# Sequence changes in a nanobody against colicin M immunity protein

The target is colicin M immunity protein from Enterobacteriaceae.

Target sequence: MLLFFSGSEDKGPACYQVSDEQARTFVKNDYLQRMKRWDNDVQLLGTEIPKITWEKIERSLTDVEDEKTLLVPFKAEGPEGKRMYYGMYHCEEGYVEYAND

Starting nanobody, numbered sequentially along the chain: QWQLVESGGGLVQAGGSLRLSCTASGFTLSNFLVGWYRQTAGNEREWVAFIKRGGNTFYADSVEGRFTISRDNAKNTVYLQMNSLKPEDTAVYYCAAYLLDSGGGTGPSYWGQGTPVTVSS

Computed backbone of the complex, before any changes:
């Protein structure tokens, strides 16, 4: 028996439906999975499981149509160092883009 | 040669305004996330604002309501309009351009060299 899954109908929630805690949980899980492949970041922090300190989540101020992304800032800290990250969480599409200073 | 150049910094009295520009040469800025950062002597760089290529903007709490980031893709330029300036806004302001990509690094592709802003009380 074949199960069909309608591709684009697998959108995550709209950003207004995502609580800060849900956004942080999504970003944390994604970050810890992906940062393991960023050799420079692992070396900077000295660990693959840094301590994460959350900053205030920023929601876009420009207009309603651009409210598809949350800015989820956080600091990652390990025994060798720390780094400030800006996670741009695309709520419906279900992925995160990362910038650091 | 690819570079970002900031301009528009200077000396202004508290309560005044300045408009900073960040212009790219050698590459097309419209495909980039652009951020403004600032740094005071002896301190780490502080994030100020982001503008995504689609126009979404984000601001640090310390500047929200006073600063506006915008982009003019025809001029290959991102602006930071700074109103109601305070002495605490005194810093060197840098722009940074990010070509965000899954699986690569997370740092900027380009930094500007900075433009100093001094707000006198």
């Amino acid at each position: 028996m074949l199960l069909f899954f309608s591709g684009s109908e697998d959108k995550g929630p709209a950003c207004y439906q995502v609580s800060d805690e849900q956004a942080r949980t999504f970003v944390k899980n994604d970050y810890l999975q992906r940062m393991k492949r960023w050799d420079n970041d692992v070396q900077l922090l000295g660990t693959e499981i840094p301590k994460i300190t959350w900053e205030k989540i920023e929601r876009s101020l420009t207009d309603v149509e651009d409210e598809k992304t949350l800015l989820v800032p956080f600091k990652a800290e390990g025994p060798e160092g720390k780094r400030m990250y800006y996670g741009m969480y695309h709520c419906e599409e279900g992925y995160v883009e990362y910038a650091n200073d | 040669q690819w570079q970002l150049v900031e301009s528009g910094g200077g000396l202004v009295q508290a309560g005044g305004s300045l408009r900073l520009s960040c212009t790219a040469s050698g590459f097309t800025l419209s495909n980039f996330l652009v951020g403004w950062y600032r740094q005071t002597a002896g301190n780490e760089r502080e994030w100020v604002a982001f503008i995504k290529r689609g126009g979404n903007t984000f601001y640090a709490d310390s500047v929200e309501g006073r600063f506006t980031i915008s982009r003019d893709n025809a001029k290959n330029t991102v602006y930071l309009q700074m109103n109601s300036l305070k002495p605490e806004d005194t810093a060197v302001y840098y722009c940074a351009a990010y070509l965000l990509d899954s699986g690569g690094g997370t740092g900027p592709s380009y930094w500007g060299q900075g433009t100093p802003v001094t707000v006198s009380s």

All structures and binding outcomes described here come from prediction, and none has been measured.

1. The first design combines N56S and F58K in the nanobody's CDR2 with G104T in CDR3, and it is predicted to bind far worse. In the parent sequence, F58 lies against target residues E58 to S60 and T69 to L71, while N56 and G104 only graze the target. The new design cannot be placed reliably. Exchanging a well-packed ring for a charged lysine is the likeliest cause, though the changes are not separated.

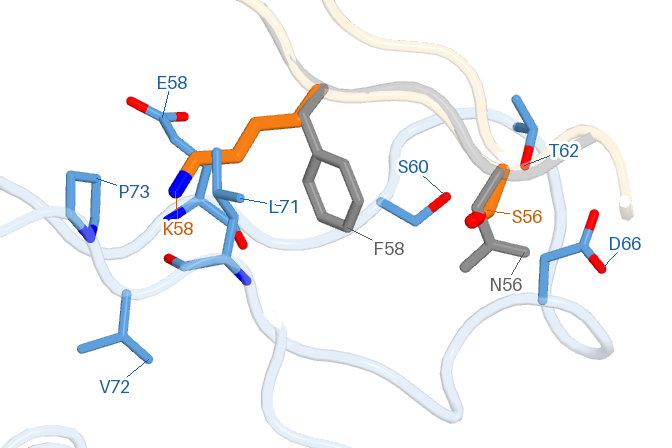
F58K and N56S are laid onto the parent pose near target E58, S60, T62 and L71, with old side chains gray, new ones orange and target residues blue. Throughout, dashed lines are the polar contacts of just the one model drawn; a bond that most other predictions lack is treated as absent in the text.

2. Pairing F58L in CDR2 with G107L in CDR3 is computed to be strongly unfavorable. The parent sequence uses F58 for packing and the backbone of G107 for a hydrogen bond to target N100. With both replaced, no dependable complex emerges, and either change could be responsible.

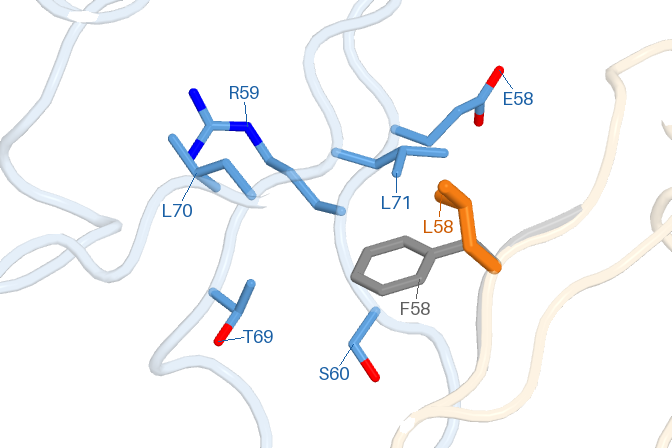
F58L is laid onto the parent pose beside target E58 to S60 and T69 to L71.

3. G107L alone has a large negative predicted effect. The glycine's hydrogen bond to target N100 gives way to an uncertain binding mode, so this change is sufficient to disrupt the starting complex. That arrangement may leave no room for a side chain here.

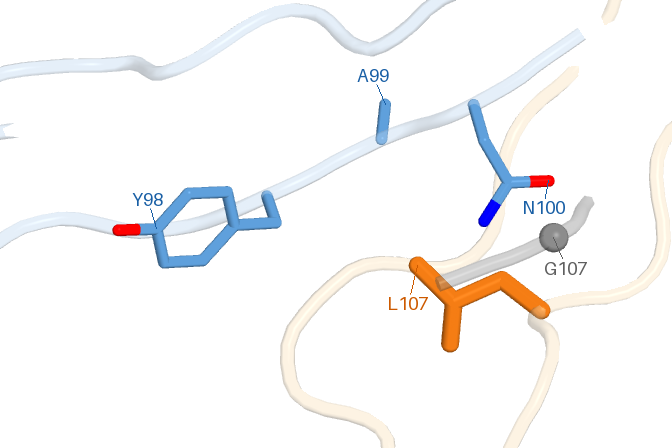
G107L is shown with target Y98, A99 and N100.

4. The CDR2 change K52S, made together with F58L and G107L, is predicted to improve binding. Serine keeps the lysine's contact with target M88 but gives up its hydrogen bond to H90 and salt bridge to E97, and the nanobody shifts. L58 now rests on target T69 to L71 and M88, L107 meets target W38, and nanobody L33 moves from target M88 to E97. Only K52S distinguishes this design from design 2, which suggests that the small serine permits a pose that accommodates both leucines. All three changes enter the parent sequence.

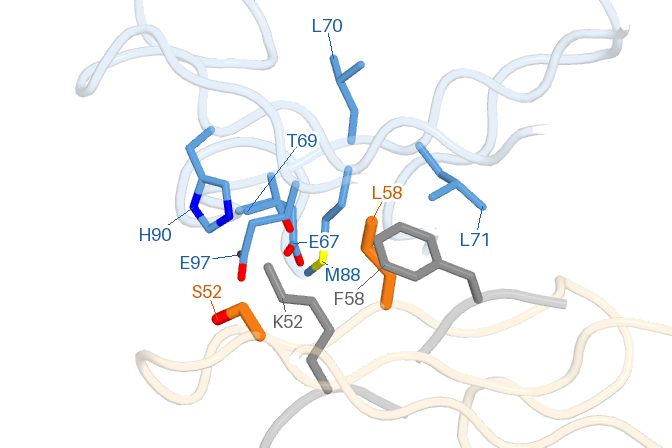
F58L and K52S are shown with target T69 to L71, M88, H90 and E97.

5. Y98D with G103Y, both in CDR3, is predicted to impair binding severely. Nanobody Y98 lies against target A99 and N100 and hydrogen-bonds to the N100 backbone, whereas G103 has no lasting contact. The design yields no reliable pose. A short, charged aspartate is plausibly a poor substitute for the ring, but G103Y may also contribute.

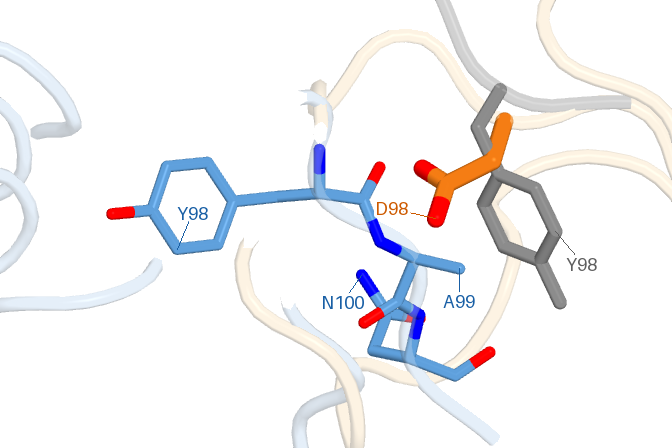
Nanobody Y98D is laid onto the parent pose near target Y98, A99 and N100.

6. With L107W in CDR3, the nanobody is predicted to bind worse. Leucine packs against target W38, but tryptophan finds no stable partner, and nanobody T106 takes up contact with W38 instead. The indole is probably too large for the space that leucine occupies.

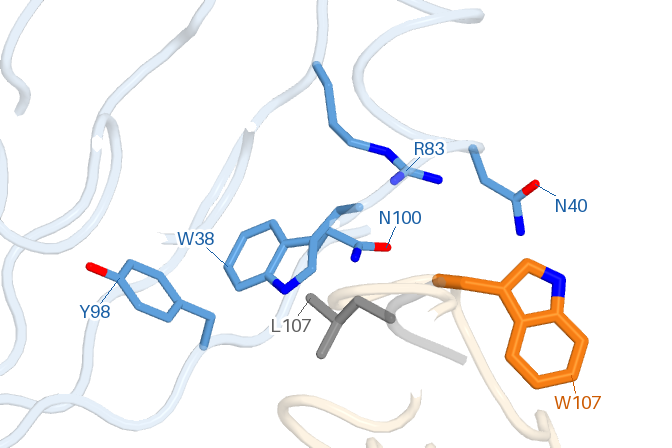
L107W is shown with target W38, N40, R83, Y98 and N100.

7. The predicted effect of G104L with T106V in CDR3 is strongly negative. Previously, G104 skims target R37 and T106 hydrogen-bonds to target N40. Now the L104 backbone bonds to N40, while V106 packs against target W38, Y85, Y98 and A99 and makes backbone hydrogen bonds to D41 and R83. These new contacts do not explain the decline, although a strained loop is one possibility.

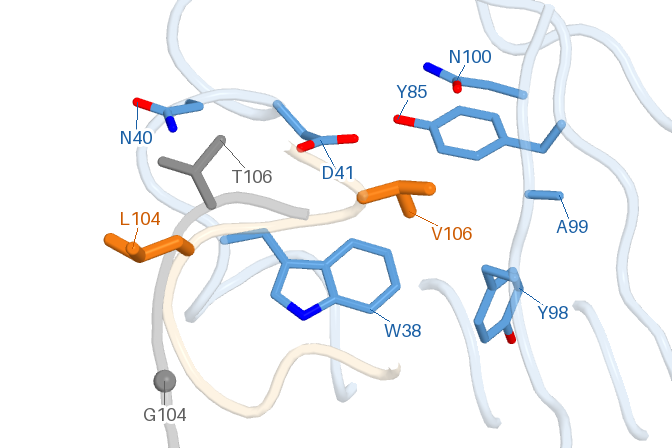
T106V and G104L are shown near target W38, N40, D41 and Y85, with the parent laid onto the new pose.

8. The single CDR3 change Y98L is computed to be highly unfavorable. Leucine replaces the tyrosine that packs against target A99 and N100 and bonds to the N100 backbone, and the complex becomes poorly defined. Hydrophobicity alone seems insufficient here, and a flat ring, a polar group or both may be needed.

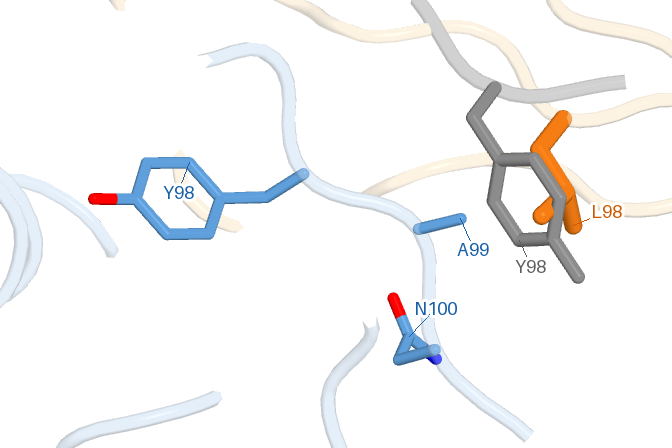
Nanobody Y98L is shown with target Y98, A99 and N100.

9. A design carrying G104W in CDR3 is predicted to bind much worse. A glancing contact with target R37 is replaced by a main-chain hydrogen bond to D39. Nanobody T106 gains contacts with target W38 and D41, while nanobody N56 loses target K68. As in design 7, a bulky residue at 104 accompanies a poorer result despite a new bond, so the loop may depend on glycine's flexibility.

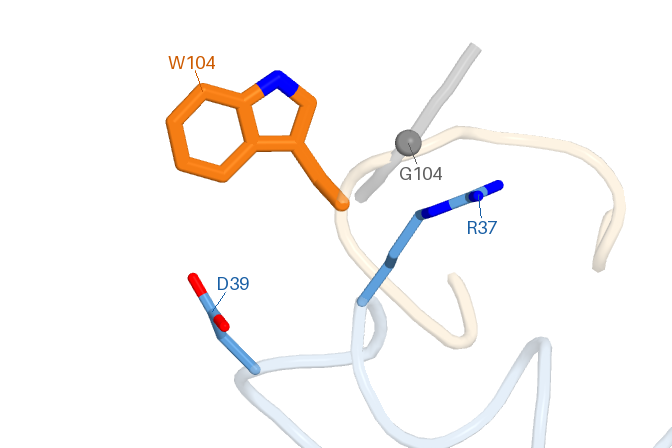
G104W is shown with target R37 and D39.

10. T57H in CDR2 has a positive predicted effect. Threonine only brushes target T69 and M88, and histidine adds just a light touch on E67. Further away, nanobody G105 gains a main-chain hydrogen bond with target D39, and L107 reaches target Y85. The benefit may therefore be indirect, since the local contacts hardly account for it. H57 joins the parent sequence.

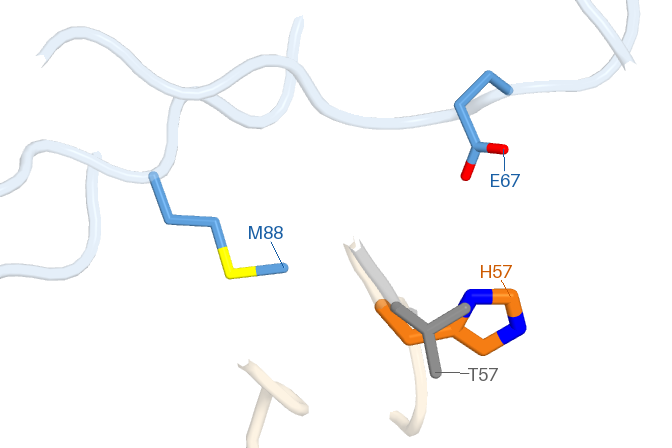
T57H is shown with target E67 and M88.

11. Combining S52H in CDR2 with Y98F in CDR3 is predicted to impair binding greatly. Histidine retains the serine's contact with target M88. Phenylalanine, lacking the hydroxyl, loses the bond to the target N100 backbone and moves from A99 and N100 to target Y86 and D101. The pose shifts, and framework residues Y37 and W47 lose target Y86 and L71, respectively. Either change could drive this rearrangement.

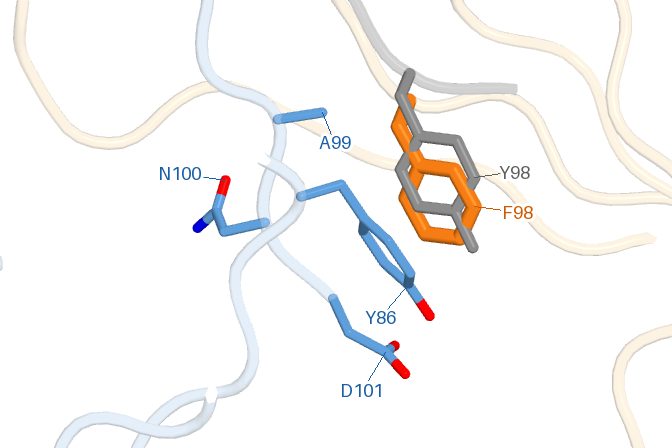
Y98F is shown with target Y86, A99, N100 and D101, with the parent laid onto the new pose.

12. The CDR2 reversion H57T, together with D101R in CDR3, is computed to be very unfavorable. No trustworthy pose remains. Because this sequence is design 4 plus D101R, the arginine is implicated. Nanobody D101 has no persistent target contact in the parent sequence, so no lost contact explains the result. The charge reversal may cause repulsion from target arginines such as R34 and R37.

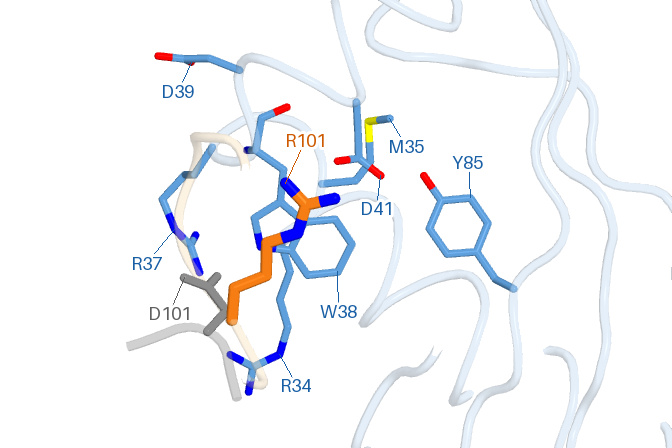
Nanobody D101R is laid onto the parent pose near target R34, R37, W38 and D39.

13. With Y98H and T106G in CDR3, the design is predicted to bind better. H98 keeps the packing against target A99 but not the bond to N100, and G106 trades the threonine's packing against target N40 for faint contacts with W38, N40 and D41. Nanobody L100 leaves target E97 and gains W38 and Y85, L33 gains target A99, and G105 loses its main-chain bonds to target R37 and D39. Better burial of L100 among aromatic rings may outweigh the lost hydrogen bonds. Neither change can be credited alone, and both pass into the parent sequence.

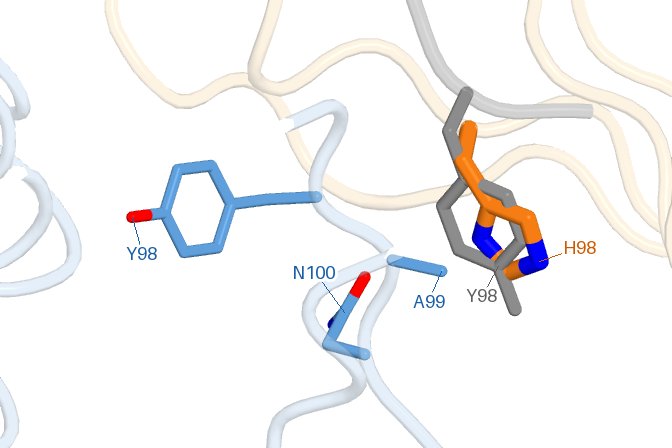
Nanobody Y98H is shown with target Y98, A99 and N100.

14. For F50I in CDR2, the predicted effect is large and negative. Phenylalanine spans target L71, Y86 and A99, whereas isoleucine reaches L71 and M88. Nanobody N56 also loses its hold on target H90, and a new salt bridge from nanobody R45 to target D101 does not compensate. This broad hydrophobic patch appears to suit a ring better than a branched chain.

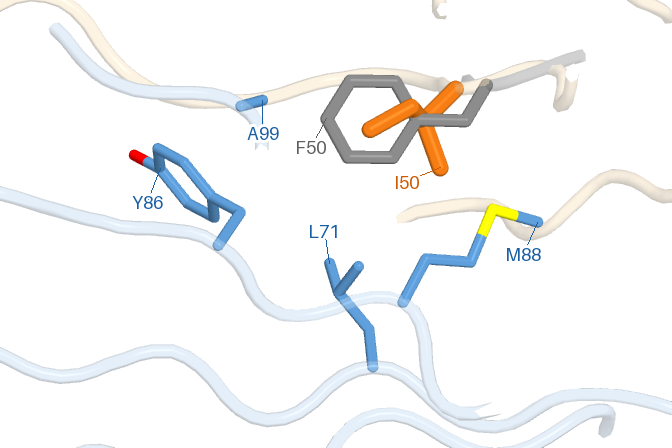
F50I is shown with target L71, Y86, M88 and A99.

15. R53A in CDR2 is computed to be unfavorable. The backbone hydrogen bond to target E97 survives, but the arginine's packing and salt bridge with that glutamate disappear. As no other contacts change, the long, positively charged side chain probably contributes directly.

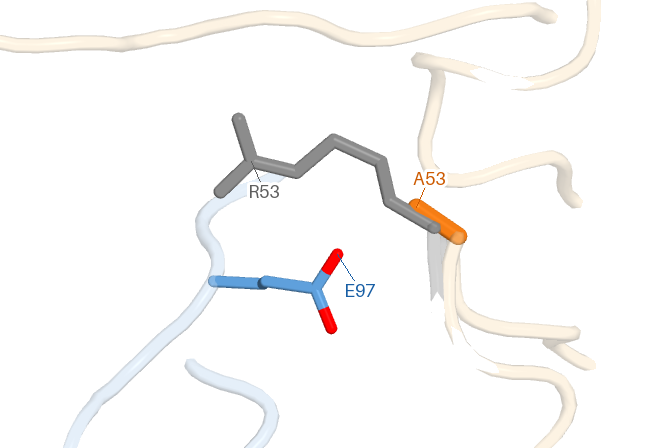
R53A is shown with target E97.

16. S52Y in CDR2 and S109Y in CDR3 are together predicted to impair binding sharply. In the parent sequence, S52 sits against target M88 and S109 hydrogen-bonds to target N100. With two tyrosines, the nanobody has no convincing placement. Crowding at either site could be the cause.

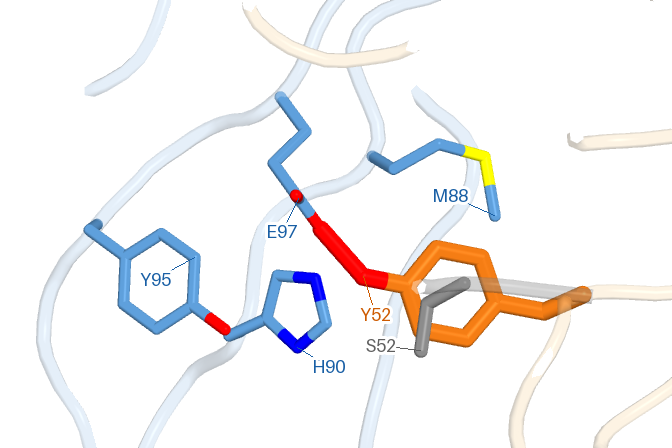
S52Y is shown with target M88, H90, Y95 and E97.

17. A design with only S52H in CDR2 is predicted to bind far worse. Serine's packing against target M88 gives way to marginal contacts with M88, H90 and E97. Nanobody L33 loses target E97 and A99, and R53 loses its backbone bond to E97. A rigid ring seems to hold the neighboring residues away from the target, consistent with designs 11 and 16.

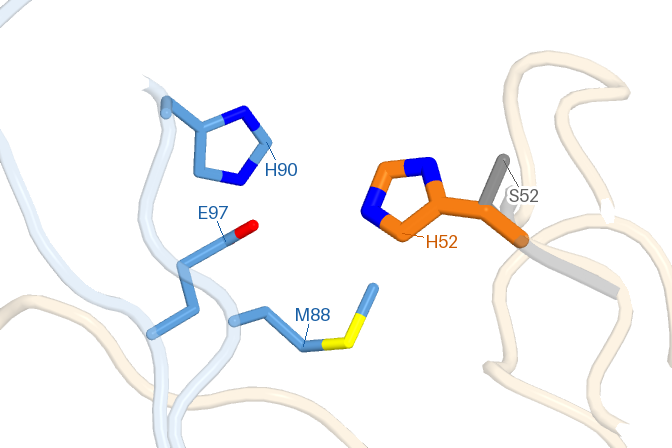
S52H is shown with target M88, H90 and E97, with the parent laid onto the new pose.

18. The CDR3 changes L100R, G105W and G106I have a negative predicted effect. Arginine keeps much of the leucine's packing and adds a salt bridge to target D41 and a hydrogen bond to N100. However, it loses target Y85 and the backbone bond to W38, and it approaches the like-charged target R83. In place of the glycines' faint contacts, I106 rests on target W38 and W105 finds no steady partner. Nanobody D101 also loses its bond to the backbone of target Y98. Charge may fit this aromatic site poorly, but the changes are not isolated.

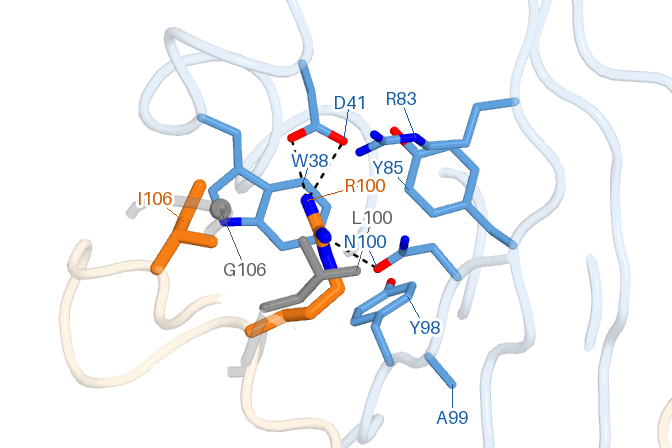
L100R and G106I are shown with target W38, D41, R83, Y85 and N100.

Design 13 is the best overall. It carries K52S, T57H, F58L, Y98H, T106G and G107L, has a confidently modelled interface, and is predicted to bind far better than the starting nanobody.

Final sequence: QWQLVESGGGLVQAGGSLRLSCTASGFTLSNFLVGWYRQTAGNEREWVAFISRGGNHLYADSVEGRFTISRDNAKNTVYLQMNSLKPEDTAVYYCAAHLLDSGGGGLPSYWGQGTPVTVSS

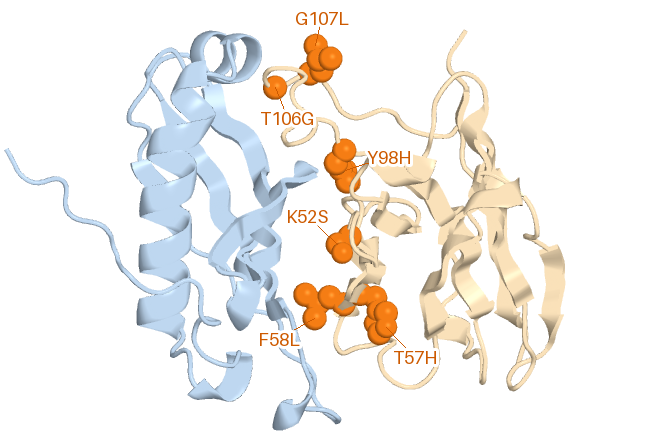
The whole final complex is shown with the target pale blue, the nanobody pale orange and the side chains that differ from the start as orange spheres.

The predictions favor a binder that covers two largely hydrophobic areas of this target. On the first, formed by target L71, Y86 and M88, the nanobody places the aromatic Y37, W47 and F50 alongside L58, with a small serine at 52. On the second, formed by target W38, Y85, Y98 and A99, it places the aliphatic L100. Beside this, nanobody position 98 does best with a ring bearing a polar group, either histidine or tyrosine. Polar contacts surround these areas: nanobody R53, D101 and D61 pair with target E97, R34 and K56, respectively, while nanobody N56 and S109 hydrogen-bond to target H90 and N100.

In the nanobody, the predictions disfavor rings at 52, bulky replacements for G104, tryptophan at 107, aliphatic replacements at 50 or 98, removal of the R53 side chain and arginine at 101. They also favor judging changes in context, since added contacts can accompany poorer predicted binding, and the leucines at 58 and 107 become acceptable as a pair once position 52 is serine.